# Designing a minibinder for a DUF4351 domain-containing protein

The target is a DUF4351 domain-containing protein from Candidatus Chloroploca.

Target sequence: MDTFVTSIEELAFAEGVEKGVEKGIEKGIEKGIEQGRHQTLQEVMLRLLPRRCGPLPESVHHHVLALSPEQLLDLSETLLDFTSLDDLQAWLARTGPSA

Starting binder: SLRELRRRARALMRAADAGYDRHVALVQRVRARGSGPRAQRAVRRLARGFRRFIERVVDQLVEVLRLMQ

Predicted structure:
Amino acid sequence: MDTFVTSIEELAFAEGVEKGVEKGIEKGIEKGIEQGRHQTLQEVMLRLLPRRCGPLPESVHHHVLALSPEQLLDLSETLLDFTSLDDLQAWLARTGPSA
Amino acid sequence: SLRELRRRARALMRAADAGYDRHVALVQRVRARGSGPRAQRAVRRLARGFRRFIERVVDQLVEVLRLMQ
Repeated sequence: MDTFVTSIEELAFAEGVEKGVEKGIEKGIEKGIEQGRHQTLQEVMLRLLPRRCGPLPESVHHHVLALSPEQLLDLSETLLDFTSLDDLQAWLARTGPSA
Repeated sequence: SLRELRRRARALMRAADAGYDRHVALVQRVRARGSGPRAQRAVRRLARGFRRFIERVVDQLVEVLRLMQ
């Protein structure tokens, strides 16, 4: 739970939690929430992918962050077709620059 | 309250984990019965359902985050 809570706090609260940061950060959080569907989808997928593929190298992590919302949803649909990190990397190679 | 909203966000992330576990179990059951075209279609149907489940979890998380501001 700690990782999830930390991510959400970074998104929602990066800590408006500290009152003092309230003004500027609250407006930044509001903008993040308006664009936050993409970030939230990234967070959910980055939570689930290691469960299936094992630890993600930093390059793979960055590639996942670069996926569009639709590509992230496609990834969620294909997740259990992967049996290894190699399968994920092959999918990313087919998906990234080709379309 | 903020405390309740944080609890709800954490619960939604746990729901993502639980949904993943359920999805794994359902796909395993289908594949245990066979690997032919009927099984493949059933697995694809389950995969589309999981995609929709992920969309719902994300939508609810986004709403919780909006309420926390």

All structures and binding effects here are predictions from modelled interfaces, not measurements.

## Trial 1: Arg51 to Trp

Arg51, on the binder's second helix, forms salt bridges with the target's Glu70, Asp74 and Glu77 and lies against Leu73 and Glu77. With Trp in its place, the design is a far poorer predicted binder, and Arg stays. No reliable docking arrangement emerges. The likely problem is that a neutral indole cannot offset this cluster of carboxylates as a guanidinium can.

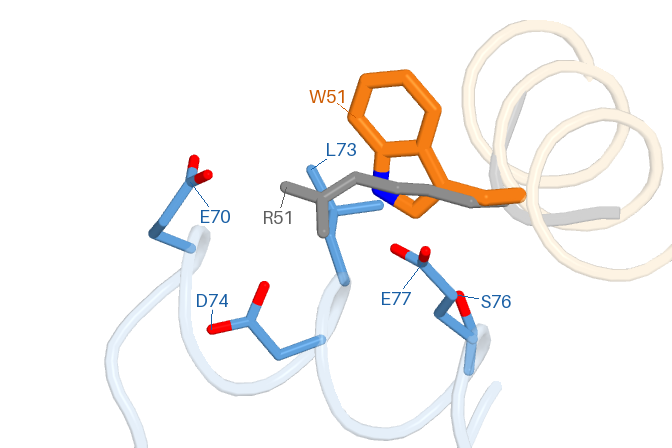
Binder Arg51 to Trp, overlaid on the earlier pose, with the old side chain gray, the new one orange, and target Glu70, Leu73, Asp74, Ser76 and Glu77 blue. Here and below, any dashes link polar atoms that lie close in one sampled model; the description keeps to bonds found in a majority of the models.

## Trial 2: Asp17 to Ile

On the binder's first helix, Asp17 pairs with the target's Arg47 and Arg51, also resting against the former and making a backbone hydrogen bond with the latter. Ile is predicted to destabilize the complex severely and is dropped. The binder's placement becomes uncertain, probably because a hydrocarbon side chain leaves those arginines without their countercharge.

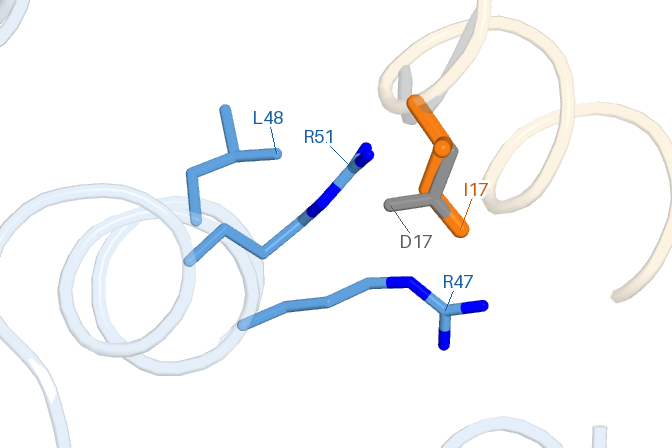
Binder Asp17 to Ile, overlaid on the earlier pose, with target Arg47, Leu48 and Arg51.

## Trial 3: Arg51 to Glu

This substitution reverses the charge of the binder residue that bridges to the target's Glu70, Asp74 and Glu77. The predicted loss is large, so the starting design remains the best design so far. Again there is no trustworthy pose. Glu would both forfeit the salt bridges and push a negative charge into an already acidic patch.

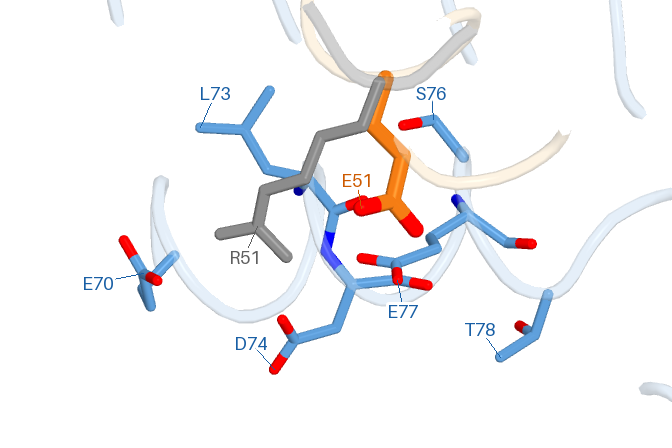
Binder Arg51 to Glu, overlaid on the earlier pose, with target Glu70, Leu73, Asp74, Ser76, Glu77 and Thr78.

## Trial 4: Asp17 to Tyr

Tyr replaces the binder carboxylate that engages the target's Arg47 and Arg51. The variant underperforms badly in silico and is set aside, with no well-defined binding mode. An aromatic ring can stack on arginine and a hydroxyl can accept a hydrogen bond, but apparently neither makes up for a compact negative charge here.

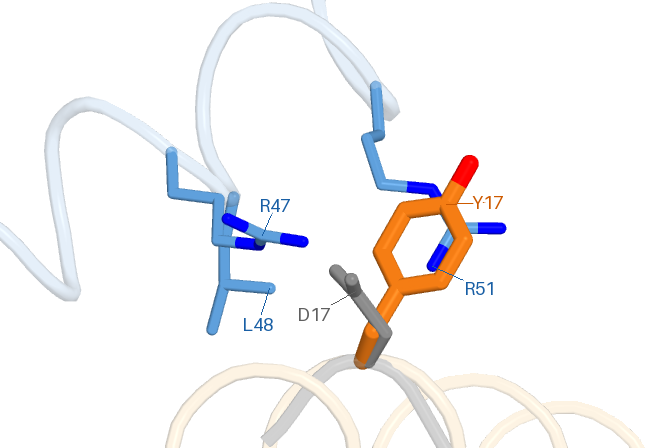
Binder Asp17 to Tyr, overlaid on the earlier pose, with target Arg47, Leu48 and Arg51.

## Trial 5: Arg48 to Asn

The binder's Arg48, on the second helix, only grazes the target's Glu77. Changing it to Asn brings a large predicted loss, and Arg is retained. The model cannot place this variant with any certainty, which so marginal a contact does not explain. Arg may contribute longer-range attraction to the acidic patch, or Asn, a poor helix former, may unsettle the helix.

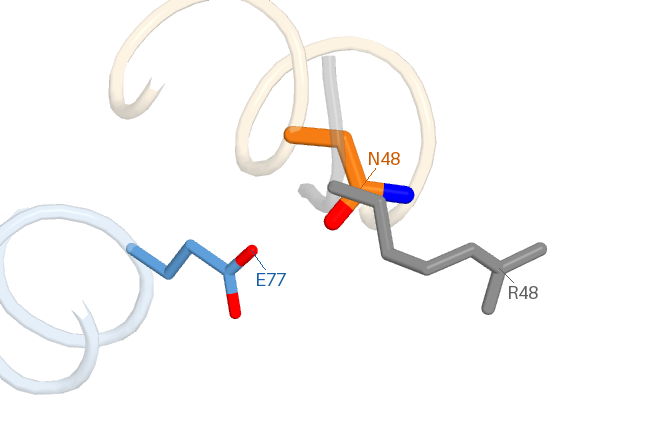
Binder Arg48 to Asn, with target Glu77.

## Trial 6: Val62 to Glu

Late in the binder's second helix, Val62 sits against the target's Arg37 and Thr40. Glu makes a poorer predicted binder and is not kept. The binder moves, and Glu62 touches the target's Gly36 and Arg37, losing Thr40 without forming a salt bridge to the arginine. This spot seems better suited to compact nonpolar packing than to a carboxylate.

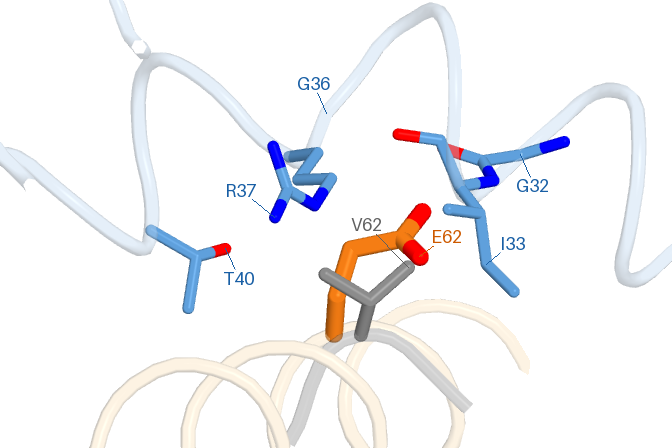
Binder Val62 to Glu, with the old binder overlaid on the new pose, beside target Gly32, Ile33, Gly36, Arg37 and Thr40.

## Trial 7: Asp59 to Gln

Asp59, on the binder's second helix, makes a salt bridge with the target's Arg37. Substituting the neutral Gln leaves predicted binding about level, and Asp stays. The pose adjusts and Gln59 finds no lasting partner on the target. The ion pair therefore looks dispensable, perhaps because water competes well for both charges.

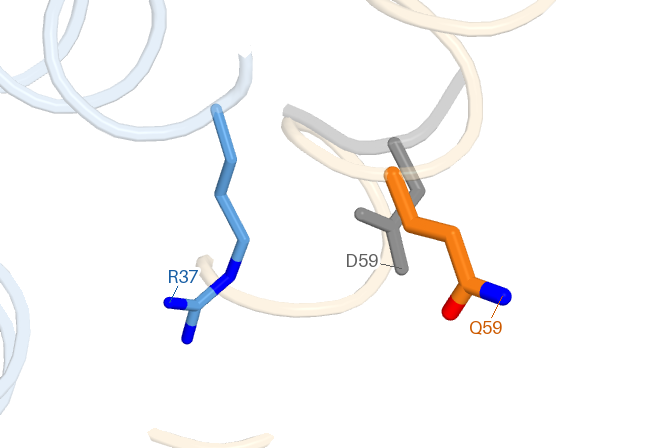
Binder Asp59 to Gln, with target Arg37.

## Trial 8: Leu65 to Glu

Near the binder's C terminus, Leu65 just brushes the target's Thr40. The Glu variant strongly outperforms the starting design in silico and becomes the best design so far. The binder repositions, and Glu65 hydrogen-bonds to Thr40, although it also comes close to the like-charged Glu43 of the target. The gain could come from the hydrogen bond, from removing a poorly packed leucine, or from the new pose. This trial cannot separate them.

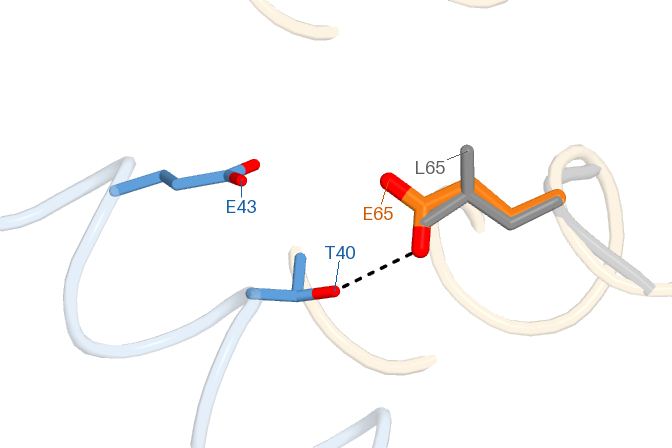
Binder Leu65 to Glu, with the old binder overlaid on the new pose, beside target Thr40 and Glu43.

## Trial 9: Met13 to Tyr

Met13, on the binder's first helix, lies against the target's Val44 and Arg47. Tyr is predicted to stabilize the complex, and it is carried forward alongside Glu65. In a shifted pose, Tyr13 keeps both packing partners and adds a hydrogen bond to the target's Glu43. Tyrosine plausibly suits this mixed surface because its ring covers the nonpolar part while its hydroxyl can reach the neighboring acid.

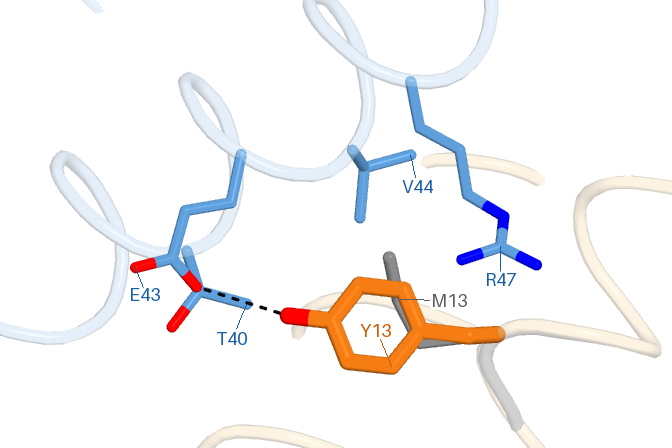
Binder Met13 to Tyr, with the old binder overlaid on the new pose, beside target Thr40, Glu43, Val44 and Arg47.

## Trial 10: Arg51 to Leu

In the best design so far, the binder's Arg51 still bridges to the target's Glu70, Asp74 and Glu77 and packs along Leu73. Leu causes a steep predicted loss and is discarded. As with Trp and Glu, no dependable pose results. Aromatic, acidic and aliphatic replacements all fare alike, which points to the positive charge, probably together with arginine's reach, as what matters.

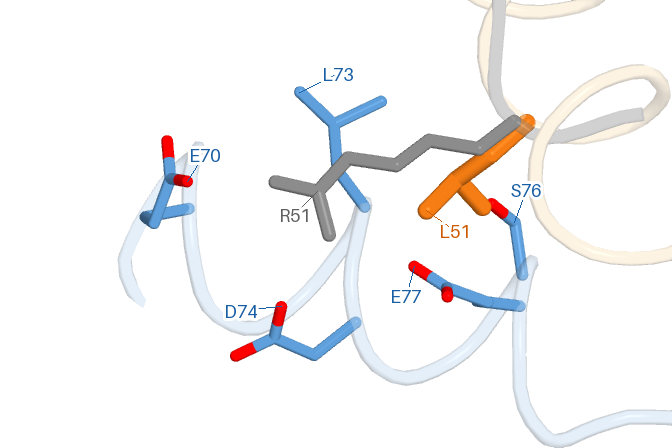
Binder Arg51 to Leu, overlaid on the earlier pose, with target Glu70, Leu73, Asp74, Ser76 and Glu77.

## Trial 11: Tyr20 to Trp

Tyr20, midway along the binder's first helix, nestles among the target's Leu48, Arg51, Arg52, Leu79 and Leu80. With Trp, the design is a much poorer predicted binder, and the substitution is not adopted. Trp20 touches the same residues, so the contacts alone do not account for the drop. The pose does change, suggesting that the bulkier ring fits only by displacing the binder.

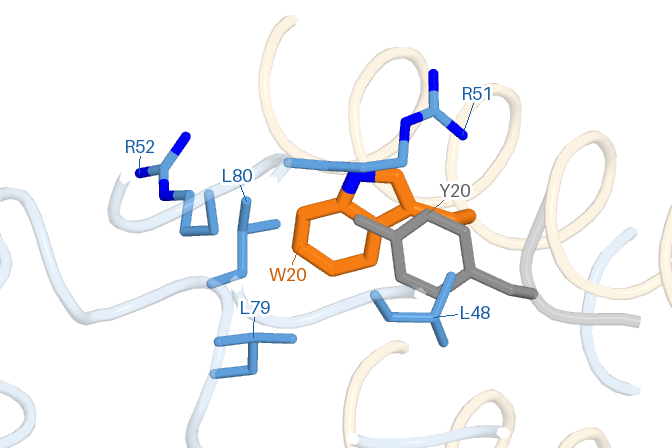
Binder Tyr20 to Trp, with target Leu48, Arg51, Arg52, Leu79 and Leu80.

## Trial 12: Tyr20 to Leu

Here Leu replaces the binder's Tyr20 in the same pocket of target leucines and arginines. The result is a predicted gain, and this variant, which also carries Tyr13 and Glu65, becomes the best design so far.

Leu20 keeps the tyrosine's partners except Leu80. As the binder resettles, its Phe50 picks up that leucine, while its Asp17 and Val24 come to rest against the target's Arg51 and Arg52, respectively. Asp17 gives up its backbone hydrogen bond, and the binder's Glu55 loses a salt bridge to the target's Arg37. Taken with the Trp result, this suggests that a smaller hydrophobic side chain lets the surrounding residues seat more closely.

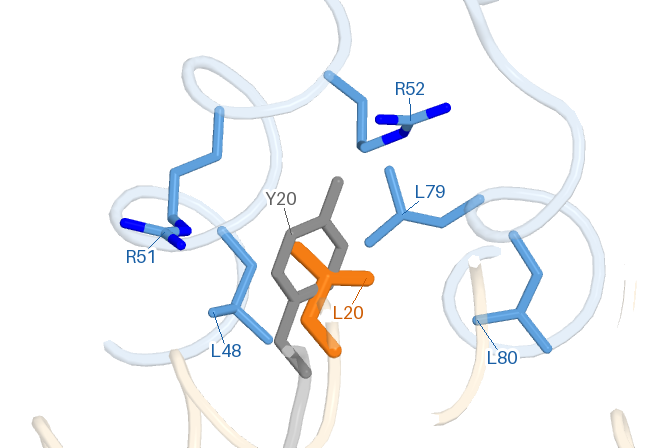
Binder Tyr20 to Leu, with target Leu48, Arg51, Arg52, Leu79 and Leu80.

## Trial 13: His23 to Asp

His23, about a turn further along the binder's first helix, leans on the target's Leu80. Asp produces neither a clear predicted gain nor a loss, so His remains. Asp23 still touches Leu80, implying that this contact depends little on the imidazole ring and can tolerate a charge.

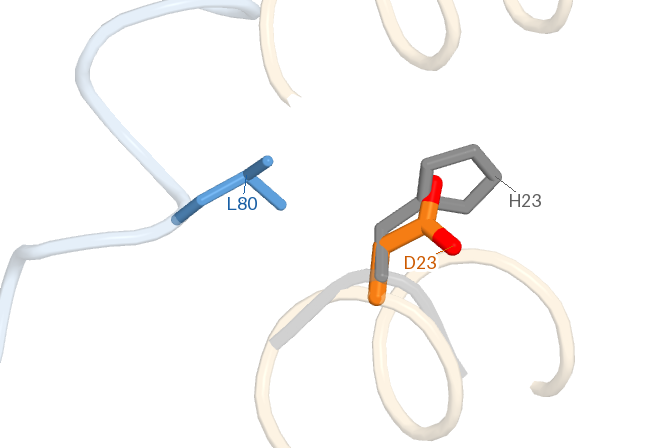
Binder His23 to Asp, with target Leu80.

## Trial 14: Glu65 to Pro

The binder's Glu65 hydrogen-bonds to the target's Thr40 and sits near Glu43. The Pro variant performs about equally in silico, and Glu is kept. Pro65 has no persistent target contact, while the binder's Val58 gains one with the target's Arg37.

The hydrogen bond thus appears unnecessary, perhaps because losing it also relieves repulsion from Glu43. The earlier gain may owe more to removing Leu than to adding Glu. Proline's helix-breaking tendency probably matters less this close to the chain's end.

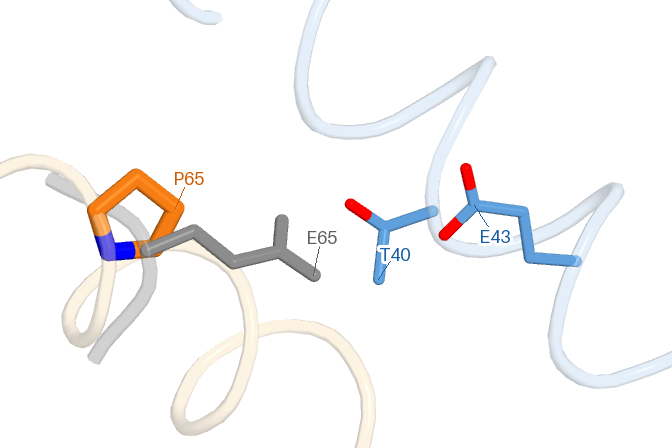
Binder Glu65 to Pro, with target Thr40 and Glu43.

## Trial 15: Leu61 to Ile

Leu61, on the binder's second helix, rests on the target's Thr40. Its isomer Ile leaves the predicted stability of the complex essentially unchanged and is not carried forward. Ile61 keeps the contact, and the binder's Glu55 regains its salt bridge to the target's Arg37 without evident benefit. Either branching pattern seems able to cover the threonine.

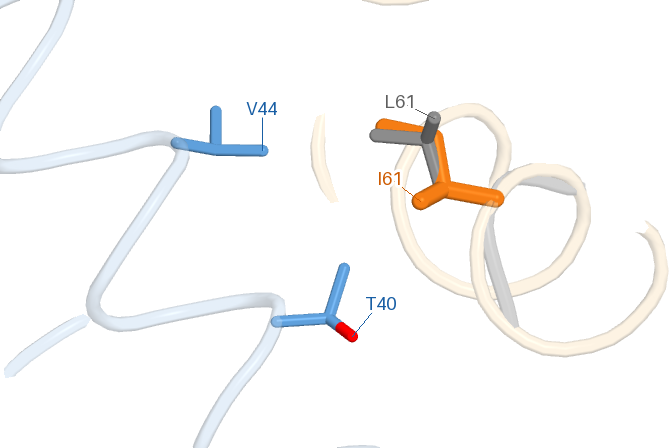
Binder Leu61 to Ile, with target Thr40 and Val44.

## Trial 16: Asp59 to Leu

This substitution puts a nonpolar side chain in place of the binder's Asp59, which pairs with the target's Arg37. Predicted binding hardly changes, and Asp is retained. Like Gln before it, Leu59 makes no consistent contact with the target, reinforcing the inference that this salt bridge contributes little.

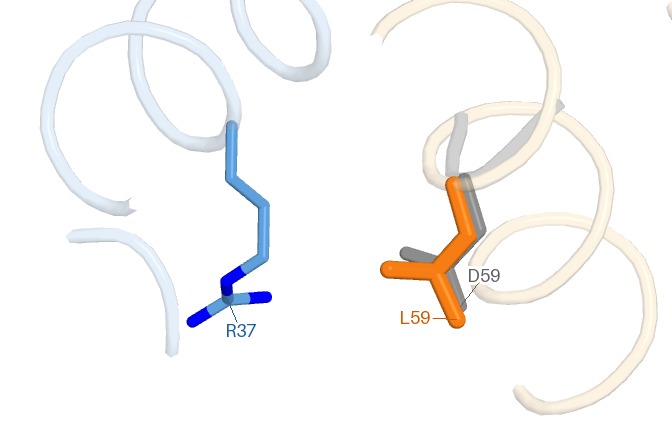
Binder Asp59 to Leu, with target Arg37.

## The final design

The best design overall is the one from trial 12, combining Leu65 to Glu, Met13 to Tyr and Tyr20 to Leu. It is a far better predicted binder than the starting design, and its interface is modelled with confidence.

Final binder: SLRELRRRARALYRAADAGLDRHVALVQRVRARGSGPRAQRAVRRLARGFRRFIERVVDQLVEVERLMQ

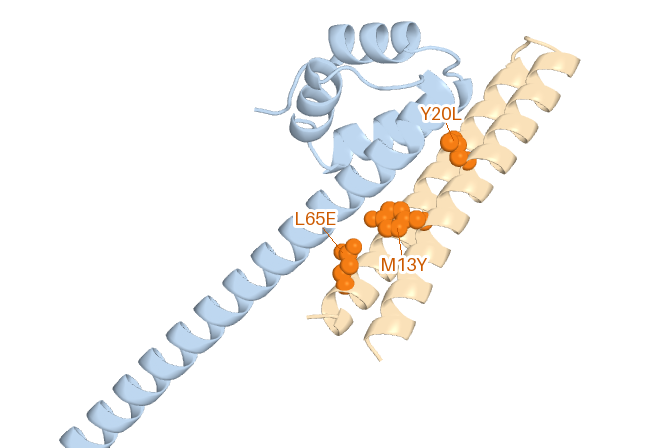
The final complex, with the target pale blue, the binder pale orange, and side chains that differ from the starting design as orange spheres.

## What the target wants from a binder

The predictions favor two oppositely charged anchors: binder Asp17 against the target's Arg47 and Arg51, and binder Arg51 against its Glu70, Asp74 and Glu77. Every replacement tried at either position removes the matching charge and brings a large predicted loss. Binder Arg48 is also worth keeping, though its role is unclear.

At binder position 20, the pocket around the target's Leu48 and Leu79 favors a medium-sized hydrophobic residue, with Leu ahead of Tyr and Trp well behind. Position 13 favors Tyr, which combines packing on the target's Val44 and Arg47 with a hydrogen bond to Glu43. Near the target's Thr40, position 62 prefers Val to Glu, and position 61 accepts Leu or Ile. The binder's Val24, Val27, Phe50 and Val58 supply further nonpolar packing, and its Asp21 and Arg31 pair with the target's Arg51 and Asp81, but none of these is varied here.

Binder positions 23 and 59 look permissive, and position 65 does about as well with Pro as with Glu, provided the original Leu is gone. The changes to avoid, on these predictions, are neutralizing or reversing an anchor, putting Asn at 48, enlarging position 20 and placing an acid at 62.